# Side-chain swaps in a nanobody against a putative quinol monooxygenase

The target is a putative quinol monooxygenase from Stappia.

Target sequence: MTARPVPAPSPIPVEAPLPYTLVNIFTPTGGTADRLLDVQMQEMARMNEAAAEAGWLGNEVYWASDSSCLVVITRFTDAMAAANWRATPDFAAHLERIAPLIARVDSIPVELIASHSAQRG

Starting nanobody, numbered sequentially along the chain: EVQLVESGGGLVQPGGSLRLSCAASGFTFSDYDMAWFRQAPGKEREGVSGIDTSVGVTYYADSVKGRFTISSDNAKNTVYLQMNSLRPEDTAVYYCARVAFVTGFGLSPLFAKYWGKGTLVTVSS

In silico complex, binder last:
């Protein structure tokens, strides 16, 4: 049997609809950073199915390297999906659970301007 | 620099009307949600009304539903609060804010990163 050829990498499709992307920045209240992360993880597990049904596409969760904030990059099918999700009781319950742990939250809509990838081999 | 400038406050009798305006600058207005908060003497700042400027979802506190109307004019980077049927308990300094998001269930000062300096509304006989 001959070895199977390695498939060429597929180009990233440029025709796919661009998601509506938000960079959410949560500033913890003093001493709550680890708990904020734990609650965020628990809440994603709790809300995942309902959020996905409303058009949520997923998120990526980061700490700032100085621990000053939790950065959540979240994506929706469009702006209406995000607005509709924010109108649900599940989202309201989420805000109630995180509110004691944060000093503020900011939400910044962003647009993909460019995507660059290193190429190897 | 983000700037939010309120105007339209004043003295009005019970049952009267006022229209507040908030002129915004320093950011892409249609990308961000806007809200009105108020603070009466000796009380905490509370959410009054909010609007998602891109899709038009609105929020109203129960105490103002049916009397207040929030709207935006994206061409003028301005959000408005039409206040009708004013009551003495509406007396407060009213603040415009840029908020992280508007929901149908609540509006917390924790959502506001930028605030105006406020405009005083006094409802008195």
């Amino acid at each position: 049997m001959t070895a199977r050829p390695v498939p060429a990498p597929s180009p990233i499709p440029v025709e796919a609809p661009l998601p509506y992307t938000l960079v959410n920045i949560f500033t913890p209240t003093g001493g709550t950073a680890d708990r904020l992360l734990d609650v965020q993880m628990q809440e994603m597990a709790r809300m995942n199915e309902a959020a996905a049904e409303a058009g949520w596409l997923g998120n990526e969760v980061y700490w700032a390297s100085d621990s000053s904030c939790l950065v959540v990059i979240t994506r929706f099918t469009d702006a209406m999906a995000a607005a509709n999700w924010r109108a649900t009781p599940d989202f309201a319950a989420h805000l109630e659970r995180i509110a004691p742990l944060i000093a503020r939250v900011d939400s910044i809509p962003v647009e993909l301007i460019a995507s660059h990838s290193a190429q190897r081999g | 620099e983000v700037q939010l400038v309120e105007s339209g406050g004043g003295l009005v009798q019970p049952g009267g009307s006022l229209r507040l305006s908030c002129a915004a600058s320093g950011f892409t207005f249609s990308d961000y949600d806007m809200a009105w908060f108020r603070q009466a003497p000796g009380k905490e700042r509370e959410g009054v009304s909010g609007i998602d400027t891109s899709v038009g979802v609105t929020y109203y506190a129960d105490s103002v539903k049916g009397r207040f109307t929030i709207s935006s004019d994206n061409a003028k980077n301005t959000v408005y609060l039409q206040m009708n049927s004013l009551r003495p308990e509406d007396t407060a300094v009213y603040y415009c804010a840029r908020v992280a998001f508007v929901t149908g269930f609540g509006l917390s000062p924790l959502f506001a990163k930028y605030w105006g300096k406020g405009t005083l509304v006094t409802v008195s006989s």

All structures and changes in binding described here are computed predictions, not measurements.

## 1. Y32L/R98F/F105V

The Y32L/R98F/F105V variant underperforms the starting design in silico. Originally, binder Tyr32 (CDR1) rests on target Pro109, while in CDR3 Arg98 grazes target Asp106 and Phe105 covers target Ala87, Thr88, Pro89 and Ala92. Smaller side chains at 32 and 105 may cover these surfaces poorly, but the variant has no reliable pose to confirm this.

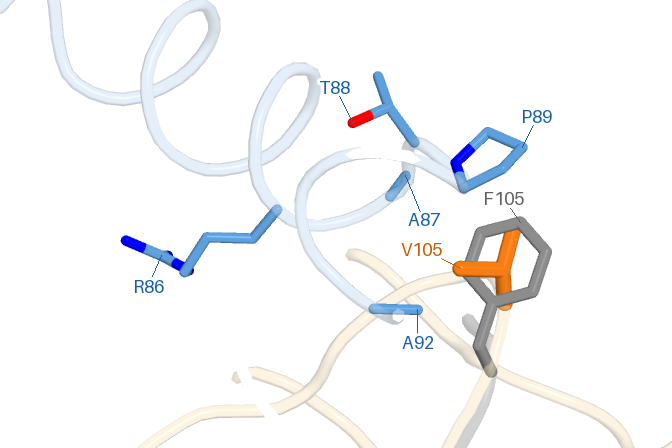
F105V beside target Arg86, Ala87, Thr88, Pro89 and Ala92, with the old side chain gray, the new one orange and target residues blue. The close-ups each come from a single predicted structure, whose polar contacts are dashed; only those that persist from model to model count as bonds in the text.

## 2. V102F/F111L

Swapping in V102F/F111L is predicted to be harmful. In the baseline CDR3, Val102 only brushes target Arg86, and Phe111 lies against target Leu95 and Val105. The variant cannot be placed with confidence, so added bulk at 102 and a lost ring at 111 both remain possible causes.

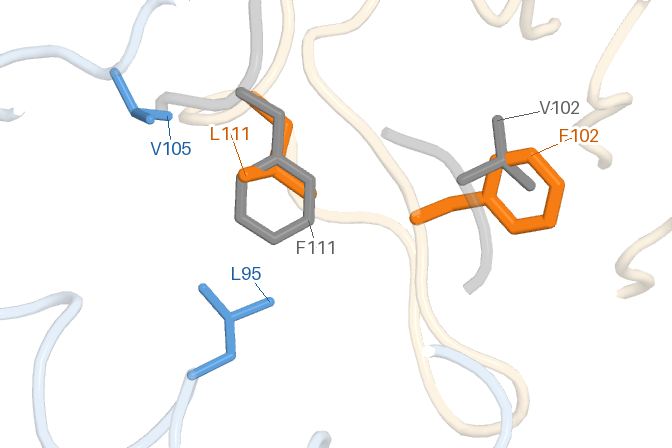
F111L and V102F, shown with target Leu95 and Val105.

## 3. F105Y/K113Q

F105Y/K113Q is expected to enhance affinity and becomes the baseline. Binder Tyr105 covers the same target stretch as phenylalanine did, Ala87, Thr88, Pro89 and Ala92, while adding a polar hydroxyl. At binder position 113 in CDR3, a hydrogen bond from glutamine replaces the lysine salt bridge to target Asp106. A positive charge therefore seems dispensable here, although the contacts do not explain the gain.

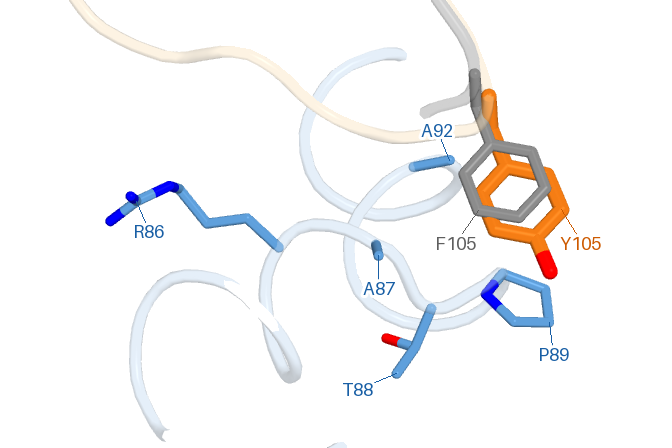
F105Y next to target Arg86, Ala87, Thr88, Pro89 and Ala92.

## 4. D33W/V102D

With D33W/V102D, the design underperforms the baseline by a wide margin in silico. Binder Asp33 (CDR1) forms a salt bridge with target Arg86 in the baseline, and Val102 lies at the fringe of that arginine. Tryptophan cannot keep the ion pair, and an aspartate at 102 apparently does not compensate. No dependable pose emerges for the variant.

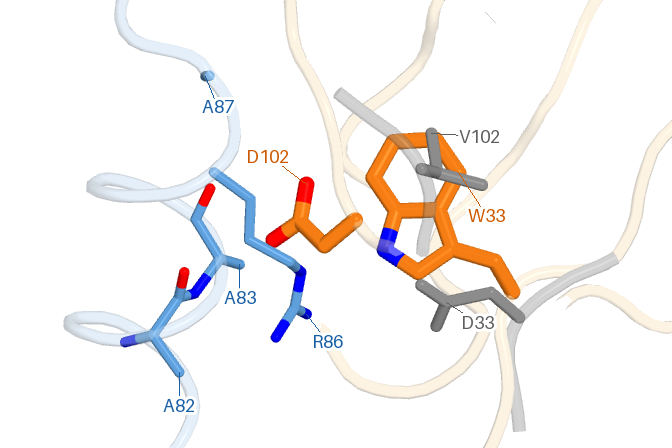
V102D and D33W laid onto the earlier design's pose, near target Ala82, Ala83, Arg86 and Ala87.

## 5. A100G/F101L

A100G/F101L is expected to reduce affinity. In the baseline CDR3, Ala100 touches target Val105, and Phe101 nestles among target Asn24, Arg86, Phe91, Leu95, Val105 and Ser107. Both swaps remove nonpolar surface, and glycine may also loosen the loop, though the variant's placement is too uncertain to tell.

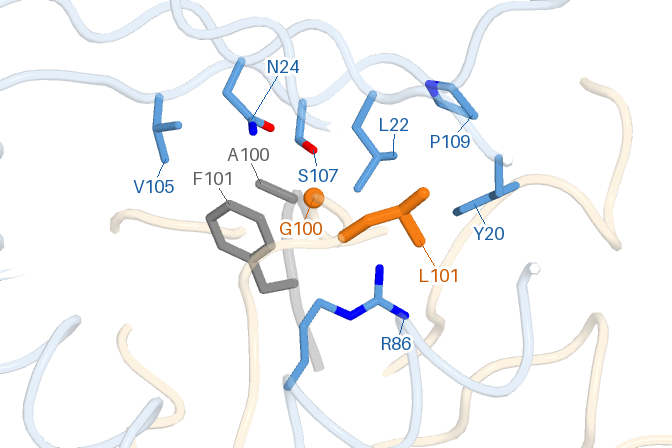
F101L and A100G, with target residues including Asn24, Arg86, Val105 and Ser107.

## 6. D52T/T103E/F111Y

The D52T/T103E/F111Y combination outperforms the baseline in silico and is carried forward. Binder position 52 (CDR2) gives up its salt bridge to target Arg86, and the threonine just skims target Ala83. In CDR3, Glu103 keeps threonine's contacts with target Arg86 and Phe91 and also reaches Leu95, plausibly through its longer aliphatic stem. Tyr111 retains target Leu95 but leaves Val105.

Elsewhere, binder Gly104 gains a backbone-to-backbone hydrogen bond with target Arg86, and binder Phe101 loses target Ser107. The new bond and wider reach at 103 may outweigh the losses, but no swap is isolated.

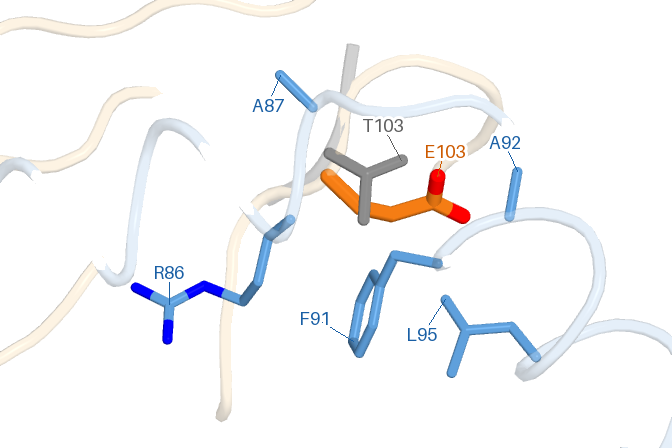
T103E among target Arg86, Ala87, Phe91, Ala92 and Leu95.

## 7. D31S/S54R

D31S/S54R is predicted to be helpful, and both swaps enter the baseline. In CDR2, Ser54 scarcely reaches target Ala79, whereas Arg54 lies against both Ala79 and Tyr20. Arginine's length and flat guanidinium group suit an aromatic neighbor, which may underlie the gain. Meanwhile, Ser31 (CDR1) keeps only a trace of aspartate's contact with target Pro109, and binder Glu103 draws away from target Arg86.

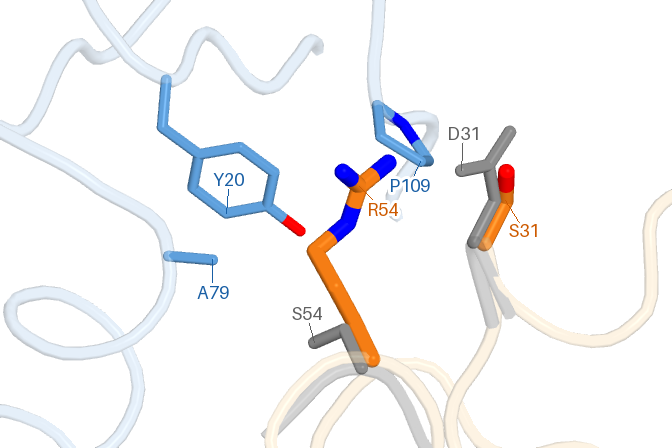
S54R and D31S, with target Tyr20, Ala79 and Pro109.

## 8. S31A/A100L/Y105F

A large reduction in affinity is expected from S31A/A100L/Y105F. The nanobody adopts a different pose. Binder Phe105 sits against target Tyr20, Ala82, Ala83 and Arg86, away from the Ala87–Ala92 patch. Binder Leu100 meets target Ile102 and pairs backbones with Val105, while Ala31 hydrogen-bonds through its backbone to target Arg104. Since phenylalanine at 105 is compatible with the original pose, crowding by Leu100 is a plausible but unproven cause of the shift.

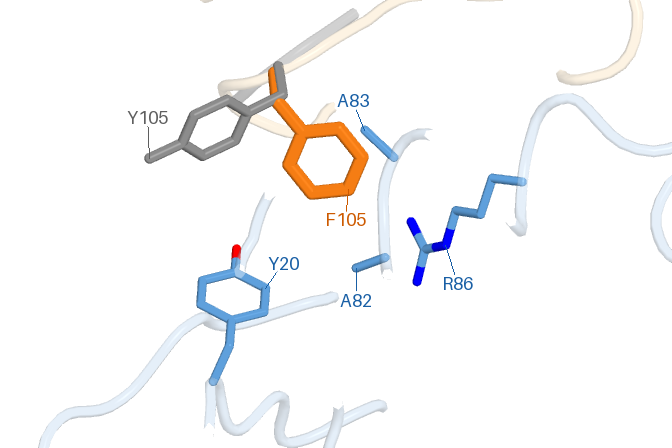
Y105F with the old binder laid onto the new pose, beside target Tyr20, Ala82, Ala83 and Arg86.

## 9. E103T/Y111F

E103T/Y111F, which reverses two swaps from step 6, underperforms in silico. Binder Thr103 keeps target Phe91 and regains Arg86 but loses Leu95. Binder Phe111 adds target Val105 to its contact with Leu95, without a net benefit. The predictions thus prefer Glu103 and Tyr111 as a pair, though their separate contributions are unknown.

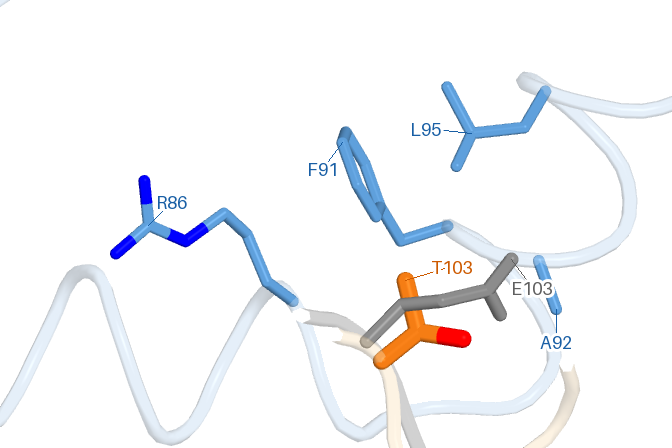
E103T beside target Arg86, Phe91, Ala92 and Leu95.

## 10. D33N/F101T

The D33N/F101T pair is predicted to be very harmful. Binder Asp33 only grazes target Arg86 in this baseline, whereas Phe101 sits among target Arg86, Phe91, Leu95 and Val105. A small, polar threonine would fill that largely hydrophobic site poorly, making it the likelier cause, but the variant yields no trustworthy pose.

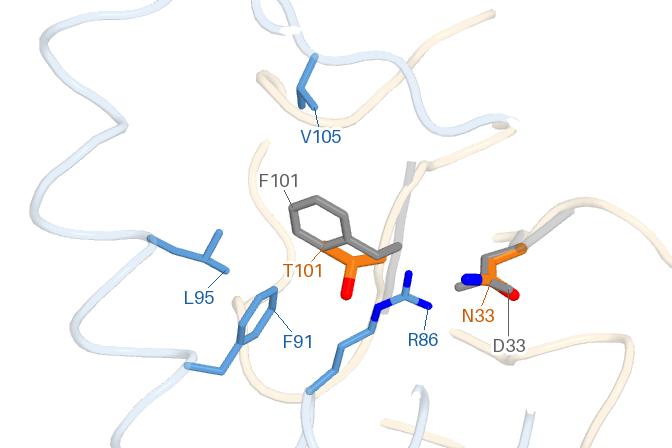
F101T and D33N laid onto the earlier design's pose, with target Arg86, Phe91, Leu95 and Val105.

## 11. V102T/G104W/Q113E

In silico, V102T/G104W/Q113E greatly underperforms the baseline. Binder Thr102, like valine, hardly meets target Arg86. Trp104 leans on target Ala87 but lacks glycine's backbone bond to Arg86. Glu113 forms backbone-mediated hydrogen bonds with target Arg104 and Ser107, yet presses a negative charge against Asp106, glutamine's former partner.

Binder Tyr59 and Tyr111 also gain hydrogen bonds to the backbones of target Ala83 and Leu95, respectively, and binder Phe101 reaches target Asn24. Charge repulsion and the lost backbone bond may outweigh these additions.

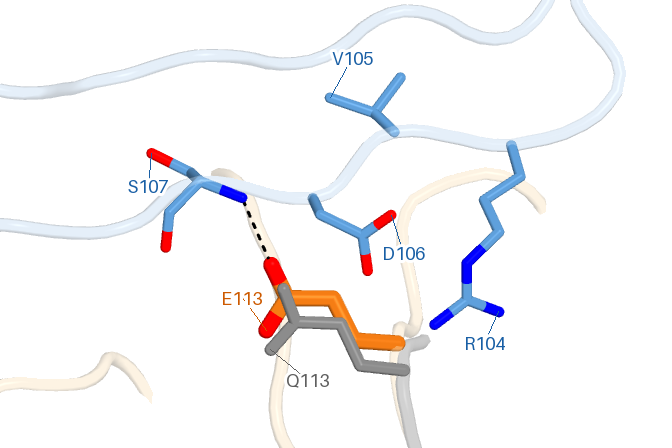
Q113E alongside target Arg104, Val105, Asp106 and Ser107.

## 12. R54M/Y111W

Affinity is expected to fall with R54M/Y111W. Binder Trp111 spreads beyond target Leu95 to Ile98, Ala99, Ile102 and Val105. However, Met54 holds target Ala79 without Tyr20, and binder Val57 (CDR2) loses target Ala83. Wider hydrophobic coverage by CDR3 may not repay the weakened CDR2 contacts.

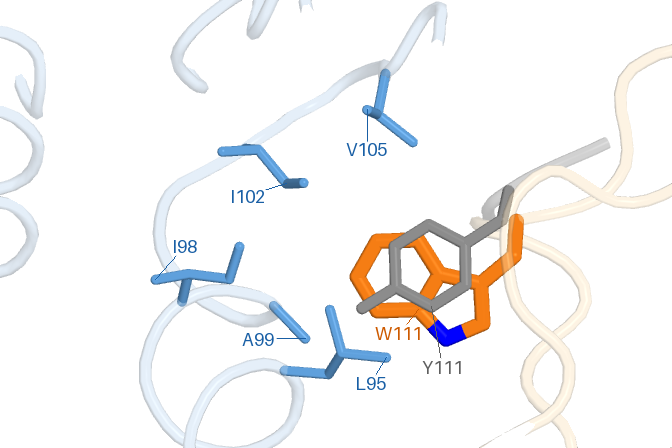
Y111W against target Leu95, Ile98, Ala99, Ile102 and Val105.

## 13. V57L/G104T/Y111E

V57L/G104T/Y111E is predicted to be strongly harmful, and its pose is unresolved. In the baseline, binder Val57 contacts target Met80 and Ala83, Gly104 bonds to the target Arg86 backbone, and Tyr111 rests on target Leu95. Leucine may crowd the helix, branched threonine may hinder the close backbone approach, and glutamate replaces a ring with a charge beside a hydrophobic residue.

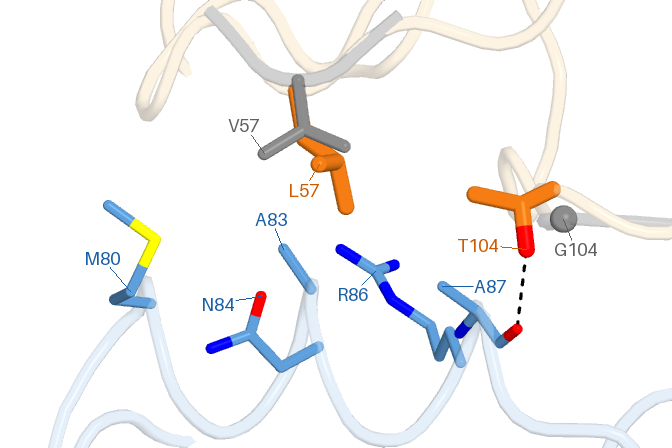
V57L and G104T near target Met80, Ala83, Asn84, Arg86 and Ala87.

## 14. R54Y/F101L

The R54Y/F101L variant is expected to reduce affinity sharply. Binder Tyr54 keeps target Ala79 but misses Tyr20. Binder Leu101 retains only target Leu95, giving up Arg86, Phe91 and Val105. As step 5 also suggests, leucine seems unable to span the site that the phenyl ring fills, although either swap could contribute.

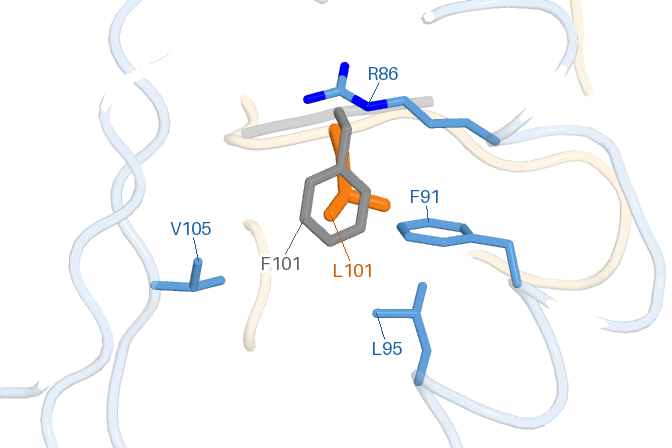
F101L among target Arg86, Phe91, Leu95 and Val105.

## 15. R54Y/Y105K

R54Y/Y105K heavily underperforms in silico. Binder Tyr54 again touches target Ala79 without Tyr20. Binder Lys105 forms a salt bridge with target Glu96 and keeps Ala92, but abandons Ala87, Thr88 and Pro89. A probably exposed ion pair seems a poor exchange for ring packing, though the swap at 54 may share responsibility.

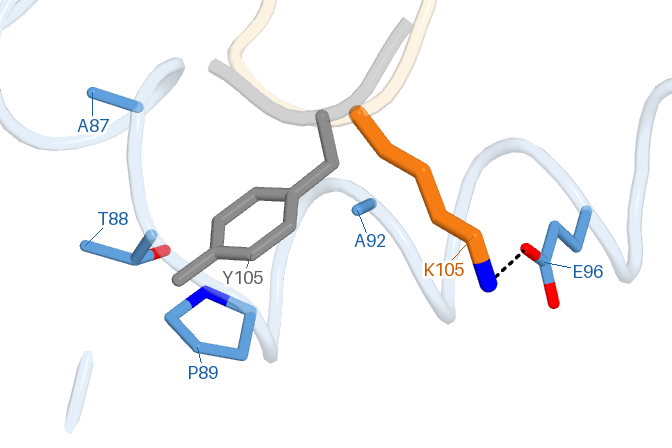
Y105K with target Ala87, Thr88, Pro89, Ala92 and Glu96.

## What the predictions favor

The best design is the baseline from step 7, carrying D31S/D52T/S54R/T103E/F105Y/F111Y/K113Q. It far outperforms the start in silico, with moderate confidence in its predicted interface.

Final sequence: EVQLVESGGGLVQPGGSLRLSCAASGFTFSSYDMAWFRQAPGKEREGVSGITTRVGVTYYADSVKGRFTISSDNAKNTVYLQMNSLRPEDTAVYYCARVAFVEGYGLSPLYAQYWGKGTLVTVSS

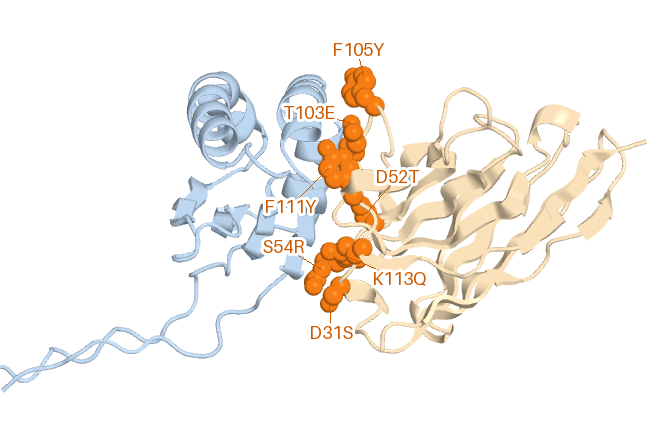
The final complex, with the target pale blue, the binder pale orange and side chains that differ from the start as orange spheres.

Because every step combines swaps, preferences at single positions are inferences. The predictions favor an aromatic-rich CDR3, with binder Phe101 among target Arg86, Phe91, Leu95 and Val105, Tyr105 over the target's Ala87–Ala92 patch, and Tyr111 on target Leu95. Binder Glu103 adds a long side chain against target Phe91 and Leu95, and Leu110 covers target Ala99 and Ile102. Small residues appear to suit binder positions 100 and 104, with alanine against target Val105 and glycine bonding to the target Arg86 backbone. Neutral Gln113 supplies a hydrogen bond to target Asp106.

Outside CDR3, the predictions favor a long arginine at binder position 54, reaching target Tyr20 and Ala79. Binder Val55 and Val57 lie along the target helix bearing Ala79, Met80 and Ala83, and binder Tyr32 rests on target Pro109.

The predictions argue against losing the rings at binder positions 101, 105 or 111, enlarging 100 or 104, and placing a negative charge beside target Asp106. Extra contacts or salt bridges alone do not ensure better predicted binding.